Reshaping a minibinder for a YlbF/YmcA protein

The target was a YlbF/YmcA protein from Cyclonatronum, annotated as a control of competence regulator ComK, and the sequence used may be just one domain of it. The binding site was a broad, mostly helical surface that mixed greasy and charged side chains, with loops from both ends of the chain at its edge.

Target sequence: MSTLSPELQHHIQAFADALLATEQSDDFVKARTTFEGDETAIDLMTRLNTLSYELSRKQHAGTLEQHEIAQYKEVQEEFISNEVVAELEQRERMLVELMRECNHEISGMLGLDFAKDAAQSSCGCSS

The starting binder had 63 residues and four helices: DELLELFRLFQEYARENPERVIYRRLRRADPDDFDALDEDDFTEDENLILFFDFVVDLAAENR

Predicted starting complex, target first:
Amino acid sequence: MSTLSPELQHHIQAFADALLATEQSDDFVKARTTFEGDETAIDLMTRLNTLSYELSRKQHAGTLEQHEIAQYKEVQEEFISNEVVAELEQRERMLVELMRECNHEISGMLGLDFAKDAAQSSCGCSS
Amino acid sequence: DELLELFRLFQEYARENPERVIYRRLRRADPDDFDALDEDDFTEDENLILFFDFVVDLAAENR
């Protein structure tokens, strides 16, 4: 709550309300919720996560084999091709475009870029 | 000062919630370079997704 002024907190609330009213945010949240409840999509993600950890270890040890890379690619293709995962990707792209526009406007007004370093600033010179 | 504090809070949020974007990293992973999955630095798209979640969650806490 906490360290931010009431004025800034109020602006954050208004911004969040505006974001949540968009079709892009609604579509993304619904797609992500569907993904999180889909047993097949979650099983594929979990298997990819496990394989990535195991294969990373083998890569560092110099024992990673081509058939293991091929196995990962096969599971990864199943993940990418899953209908629930593909829908989430599509809605994610729409949300990212919305958020990119928001970040561009915020950066222009405040000299901060939430996709980049906090130290970014702009000079306020008269023209 | 206050805007830098907000930005710092966002950076902390992103580090505490990497699971919000793990599905994206696995979808995009290069099977020849698994170390990229453990990178602390988020891509611009990942930061934008996390920024959305940060704003929504922060607003919900303040209600």

The structures and binding outcomes here are all predictions, with no measured affinities behind them. A script chose the swaps, and each mutant was built on and compared with the best design so far, called the template.

1. With Glu5 to Leu and Val55 to Asn, the modelled interface deteriorated. Leu5 lay against the target's Leu4, much as the glutamate had. In the binder's fourth helix, Val55 had nestled among the target's Phe15, Ala16 and Leu19, but Asn55 kept only Phe15. A polar amide in that greasy patch was the likelier cost, although the swaps were not tested separately.

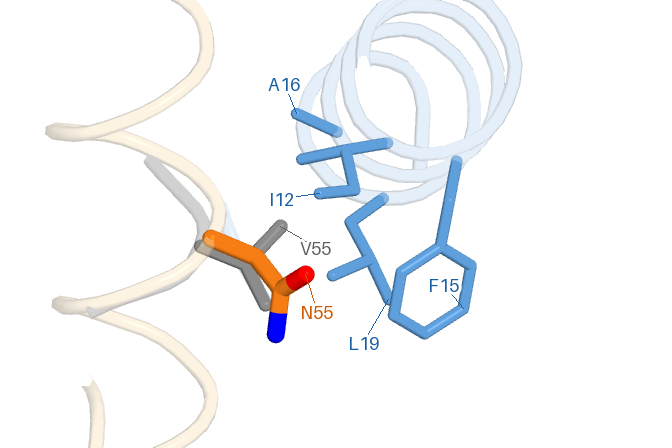
Val55 to Asn near target Phe15, Ala16 and Leu19, with the old side chain gray, the new one orange and the target's residues blue. Throughout, dashed lines are the polar contacts of just the one model drawn; some don't hold up in repeat predictions, and the text doesn't count them.

2. Predicted affinity rose with Gln11 to Arg, Ile22 to Leu and Asp38 to Tyr. Arg11 grazed the target's Asp117 instead of Ala118, and Leu22 its Asn49 instead of Met45. In the third helix, Asp38 had lacked a lasting partner, whereas Tyr38 brushed the target's Asn49, Ser52 and Tyr53. Such light contacts did not clearly explain the gain. This mutant became the template.

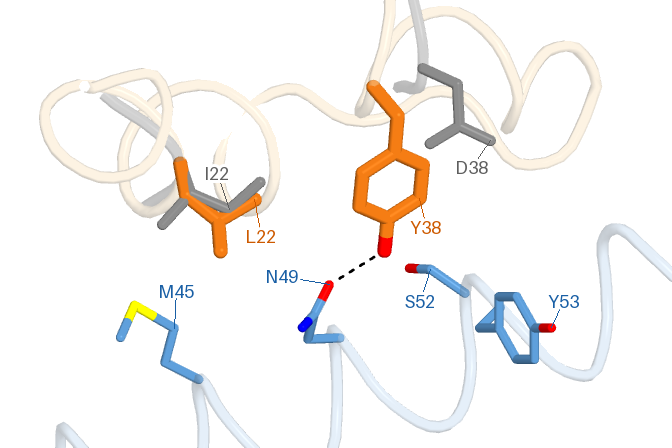
Asp38 to Tyr and Ile22 to Leu, with target Met45, Asn49, Ser52 and Tyr53.

3. Glu5 to Pro and Phe7 to Leu, both in the first helix, made a poorer predicted binder. Proline gave up a hydrogen bond to the target's Thr3 and most of the contact with its Leu4. Leu7 still met the target's Phe114 but no longer Asp117. Proline lacks a backbone NH and may also have unsettled the helix.

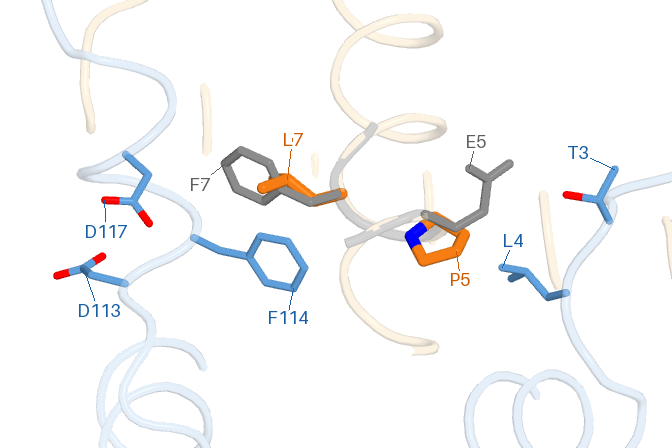
Phe7 to Leu and Glu5 to Pro, with target Thr3, Leu4, Phe114 and Asp117.

4. The calculation strongly disfavored Tyr23 to His, Leu26 to Phe and Glu44 to Lys. His23 preserved the tyrosine's contacts, including a hydrogen bond to the target's Glu92, and Phe26 added the target's Met45 to the leucine's partners. Lys44 lost a faint contact with the target's Ala115 and Lys116. Crowding by the ring at 26 or repulsion from Lys116 may have contributed, but the contacts hardly accounted for so large a drop.

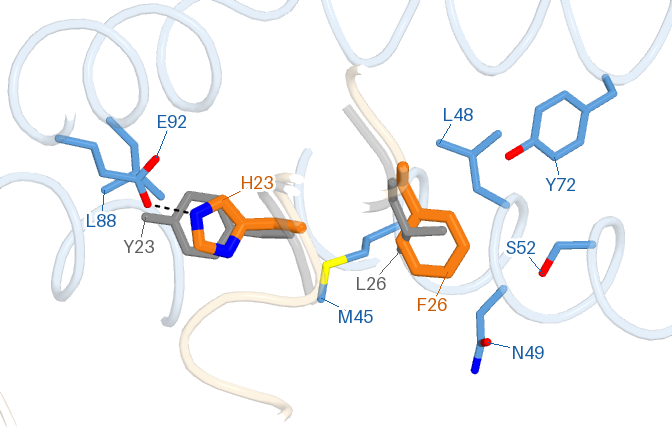
Leu26 to Phe and Tyr23 to His, with target Met45, Leu48, Asn49, Leu88 and Glu92.

5. Combining Leu26 to Phe, Asp45 to Glu and Phe52 to Glu was predicted to destabilize the complex greatly. Phe26 again reached the target's Met45, and Glu45 retained the salt bridge to its Arg100. Phe52 had filled a pocket lined by the target's Leu19, Ser25, Phe28, Val29, Leu95 and Met99. Glu52 hydrogen-bonded to Ser25 but let go of Phe28, Val29 and Leu95. Burying a charge there was probably costly, though Phe26 could have shared the blame.

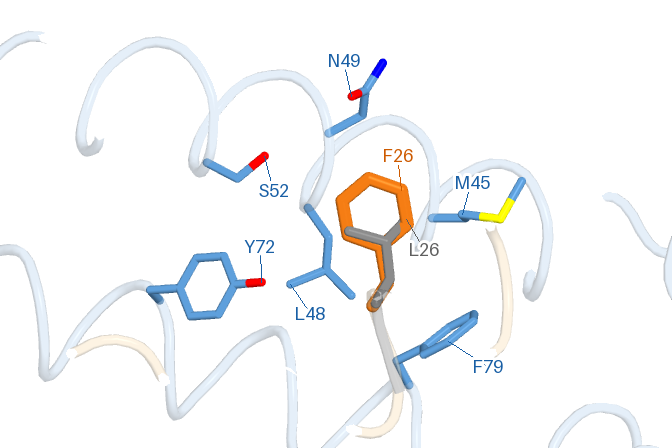
Leu26 to Phe, with target Met45, Leu48, Asn49 and Phe79.

6. Glu2 to His with Leu48 to Met left predicted affinity about where it was. His2 lost the hydrogen bonds to the target's Ser5 and the contact with its Leu8. Met48 stayed against the target's Met99 and Arg100, trading Ala115 for Val96 and Asn103. Either both positions were forgiving or the effects cancelled, and neither swap was kept.

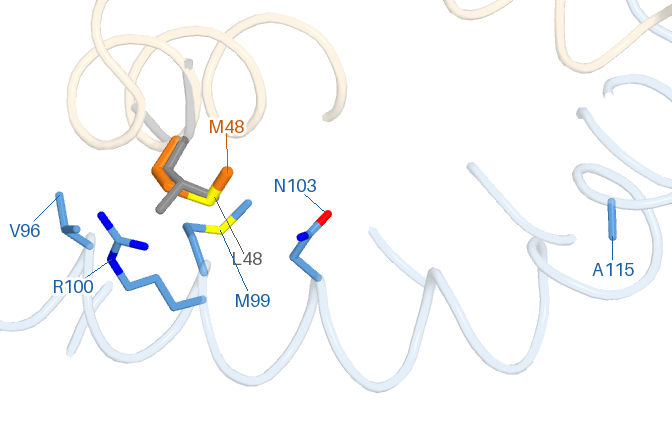
Leu48 to Met, with target Val96, Met99, Arg100, Asn103 and Ala115.

7. Predicted affinity fell with Leu22 to His and Arg24 to Tyr, both in the second helix. His22 gained a hydrogen bond to the target's Asn49. Tyr24 still leaned on the target's Glu92 but, being uncharged, could not reproduce the arginine's salt bridge. That lost pairing plausibly outweighed the new bond.

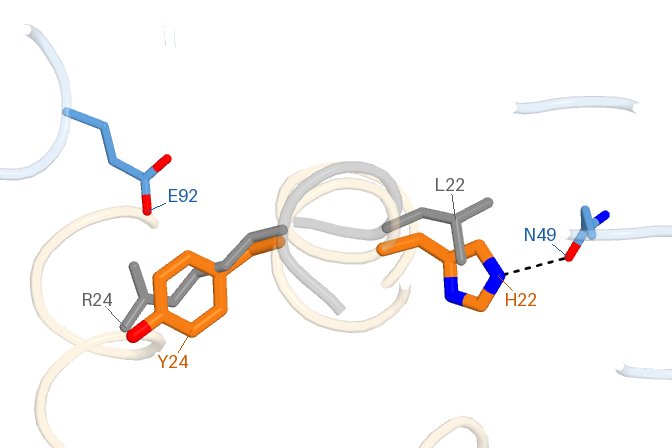
Arg24 to Tyr and Leu22 to His, with target Glu92 and Asn49.

8. The mutant carrying Leu6 to Phe, Arg27 to Lys and Asn62 to Gln was disfavored by the calculation. Phe6 added the target's Phe114 to its neighbours, and Gln62 settled closer against the target's Gln9. Lys27 picked up the target's Ile80 and Val85, while its salt bridge moved from Glu92 to Glu89. The Glu92 pairing may have mattered, since the contacts otherwise looked richer and offered little explanation.

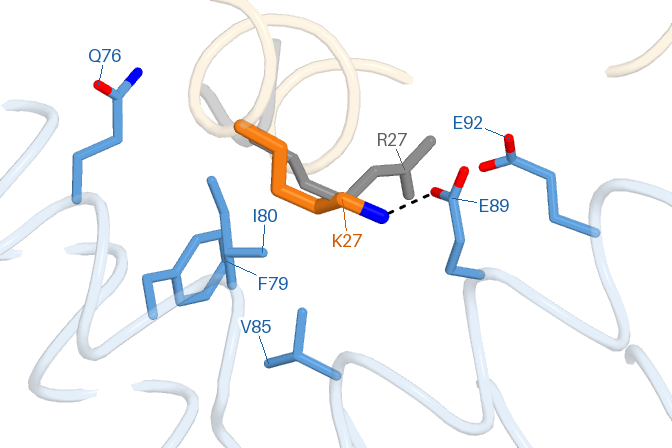
Arg27 to Lys, with target Phe79, Ile80, Val85, Glu89 and Glu92.

9. Glu5 to Tyr, Asp32 to Arg and Phe51 to Met made no clear difference to the modelled interface. Tyr5 rested on the target's Thr3 and Leu4 without the old hydrogen bond, and Arg32, in a loop, made a backbone hydrogen bond with the target's Gln59. Met51 touched the target's Met99 and Phe114 as the ring had, suggesting that a flexible hydrophobic side chain could serve there. The template stayed unchanged.

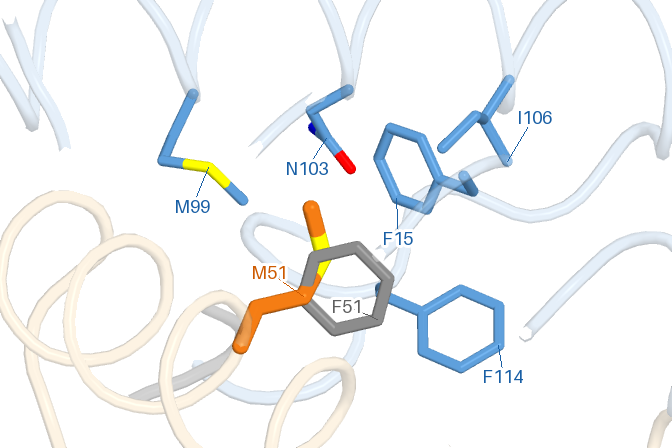
Phe51 to Met, with target Phe15, Met99, Ile106 and Phe114.

10. A much poorer predicted binder came from Leu26 to Val, Ile49 to His and Val55 to Gly. Val26 traded the target's Asn49 for Phe79 and added a backbone hydrogen bond with Tyr72. His49 hydrogen-bonded to the target's Glu92 and met Phe28 but left Val96. Gly55 lost the target's Phe15 and only skimmed Ile12 and Ala16. Glycine removes packing and tends to loosen helices, making it a reasonable suspect among the three.

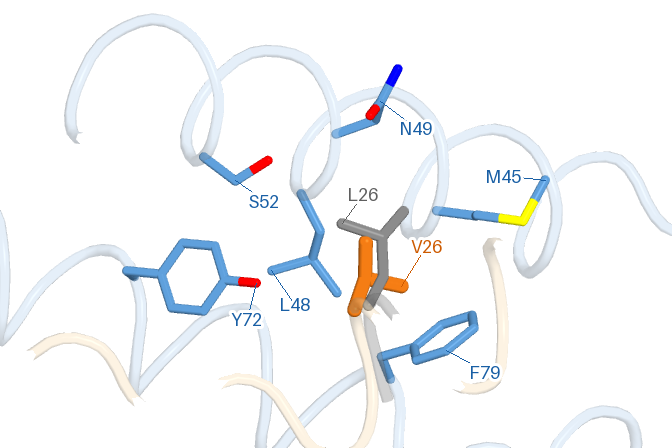
Leu26 to Val, with target Leu48, Asn49, Tyr72 and Phe79.

11. Asn47 to Gln and Leu58 to Lys lowered predicted affinity. Asn47 had hydrogen-bonded to the backbone of the target's Ala115, and the longer glutamine lost that bond, merely grazing Phe114. Lys58 replaced the leucine's firm contact with the target's Ile12 with glancing ones to Ser2, Leu4 and Ile12. Either loss could have been responsible.

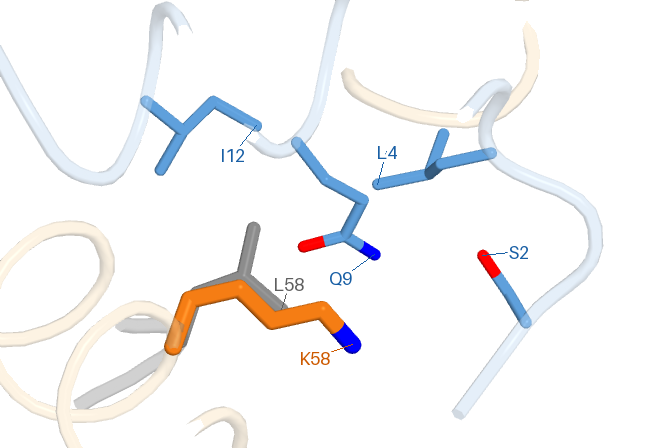
Leu58 to Lys, with target Ser2, Leu4, Gln9 and Ile12.

12. The modelled interface deteriorated with Glu44 to Arg and Leu58 to Met. Met58 kept the target's Ile12 and added Leu4, so it showed no obvious packing defect. Arg44, like the earlier lysine, found no stable partner. A positive charge near the target's Lys116 may have been unwelcome, though neither charge reversal was tested alone.

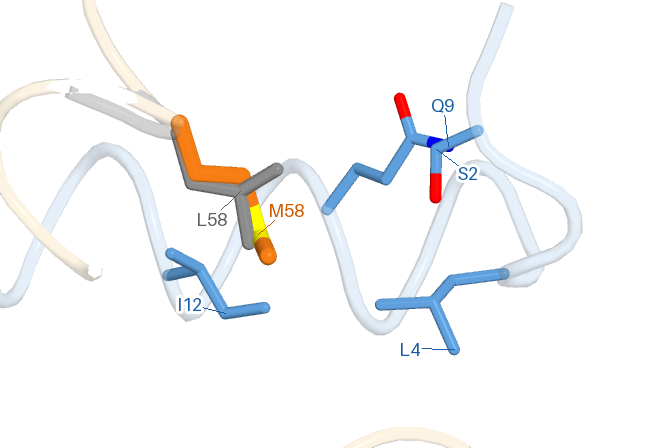
Leu58 to Met, with target Ser2, Leu4, Gln9 and Ile12.

13. Asn47 to Phe together with Leu48 to Glu was predicted to destabilize the complex. Phe47 could not make the side-chain hydrogen bond to the target's Ala115 backbone and found nothing in its place. Glu48 lay against the target's Val96, Met99 and Arg100 without forming a salt bridge. Its charge probably suited that partly greasy surface less well than leucine or methionine did.

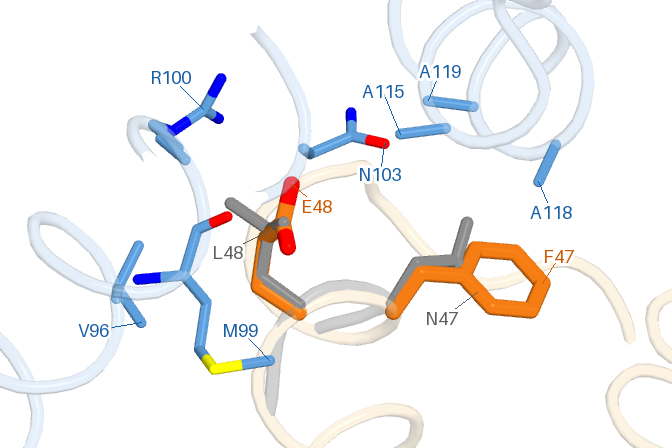
Leu48 to Glu and Asn47 to Phe, with target Val96, Met99, Arg100 and Ala115.

14. Predicted affinity fell steeply with Arg11 to Ser and Phe52 to Glu. Position 11 merely exchanged a light touch on the target's Asp117 for one on Ala118. Glu52 again hydrogen-bonded to the target's Ser25 and lost Phe28 and Val29. A second large drop, this time without Phe26, strengthened the case against a charge in this pocket.

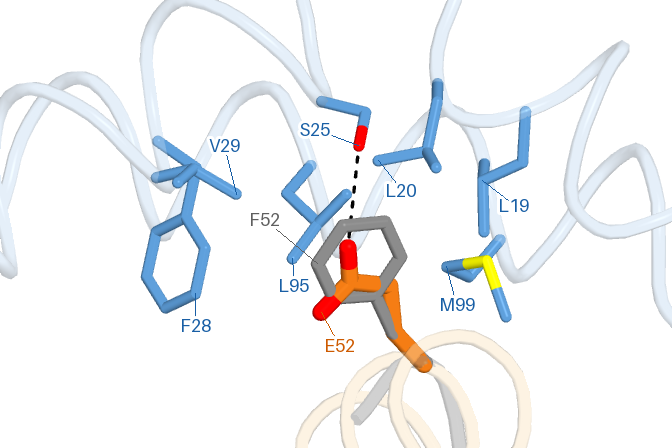
Phe52 to Glu, with target Leu19, Ser25, Phe28, Val29, Leu95 and Met99.

15. With Phe7 to Arg and Val55 to Ile, the modelled interface improved. Arg7 stayed against the target's Phe114 but lost the contact with Asp117 and formed no salt bridge, though it may have suited the acidic surroundings. Ile55 held the target's Phe15 and Ala16 and regained Leu19, which valine had reached in the starting design but not in the template. Fuller hydrophobic packing would fit the results with asparagine and glycine, but the credit could not be divided. Both swaps passed into the new template.

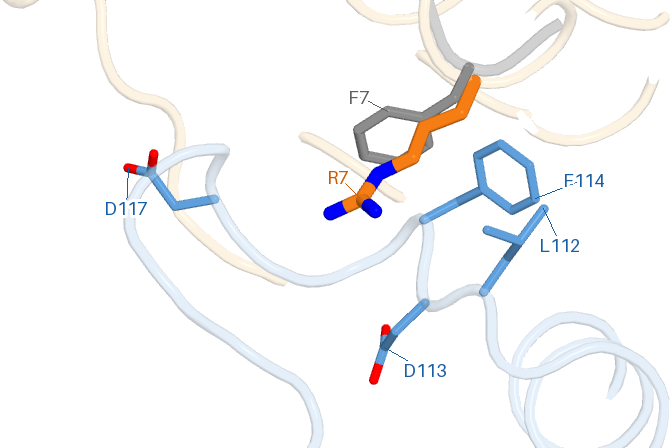
Phe7 to Arg, with target Leu112, Asp113, Phe114 and Asp117.

16. The calculation was essentially indifferent to Glu2 to Asp with Phe52 to His. Asp2 preserved the hydrogen bonds to the target's Ser5 and added contact with Leu4. His52 hydrogen-bonded to the target's Ser25 and kept Leu95 and Met99, while losing Leu19, Phe28 and Val29. The pocket apparently tolerated a polar ring that can stay neutral better than it did a carboxylate. The template kept Glu2 and Phe52.

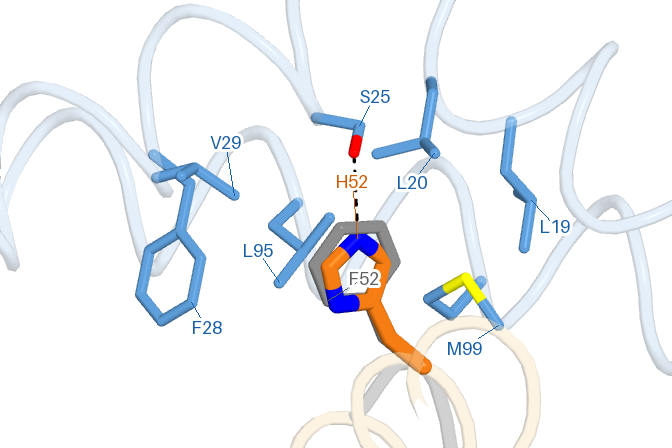
Phe52 to His, with target Leu19, Ser25, Phe28, Leu95 and Met99.

17. Pairing Tyr23 to Leu with Phe52 to His gave a poorer predicted binder. Leu23 kept the target's Phe35 and Leu88 and added Phe79, but lost Glu92 and its hydrogen bond. His52 sat much as before, now also touching the target's Phe28. Because His52 had been tolerated alongside Asp2, the loss of tyrosine was the more likely cause.

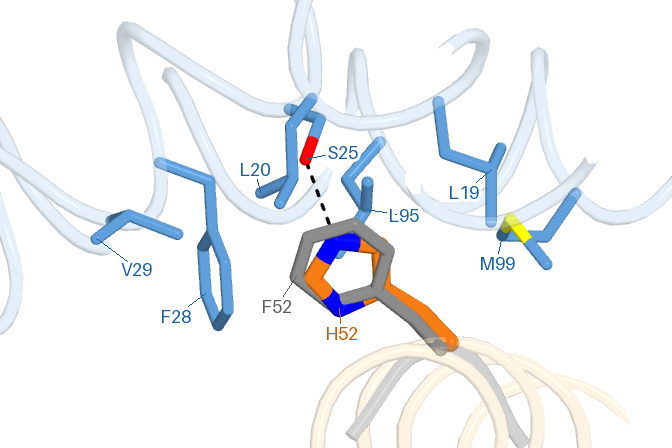
Phe52 to His, with target Ser25, Phe28, Val29, Leu95 and Met99.

18. Tyr23 to Leu, Leu37 to Ile and Phe52 to His were together disfavored by the calculation. Ile37 brushed the target's Ser52 and Tyr72 just as leucine had, and His52 repeated its previous contacts. Leu23 also reached the target's Met45 but again lacked the bond to Glu92. Extra greasy contact did not seem to make up for the missing ring and hydroxyl.

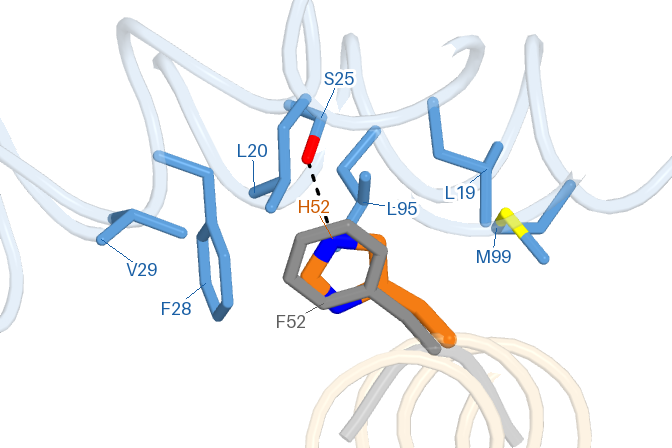
Phe52 to His, with target Leu19, Ser25, Phe28, Leu95 and Met99.

The best design overall was mutant 15, carrying Phe7 to Arg, Gln11 to Arg, Ile22 to Leu, Asp38 to Tyr and Val55 to Ile. It was a far better predicted binder than the starting design, with a confidently modelled interface in which its Tyr38 hydrogen-bonded to the backbone of the target's Tyr53.

Final sequence: DELLELRRLFREYARENPERVLYRRLRRADPDDFDALYEDDFTEDENLILFFDFIVDLAAENR

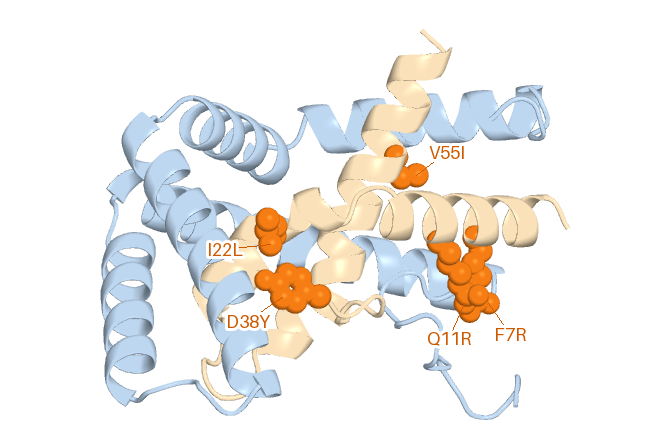
The whole final complex, with the target pale blue, the binder pale orange and the side chains that differ from the start as orange spheres.

The predictions favor a binder whose fourth helix lays hydrophobic side chains along this target, although the swaps came in groups and every single-position preference is an inference. Binder position 52 suits phenylalanine in the pocket around the target's Phe28 and Met99, with histidine tolerated. Position 55 suits isoleucine against the target's Phe15, Ala16 and Leu19. Leucine fits at 48 and 58, isoleucine at 49 and phenylalanine at 51, with methionine an apparent alternative at 48 and 51.

Around that core, the predictions favor the binder's Tyr23, Arg24 and Arg27 gathered at the target's Glu92, and its Asn47 bonded to the Ala115 backbone. Acidic binder residues at 44, 45 and 53 complement the target's Lys116, Arg100 and Arg32. Leucine is the safest choice at 26, where every replacement belonged to a much poorer predicted binder. The swaps to avoid are glutamate at 48 or 52, asparagine or glycine at 55, a positive charge at 44 or 58, proline at 5, and any that give up the bonds to the target's Glu92 or Ala115.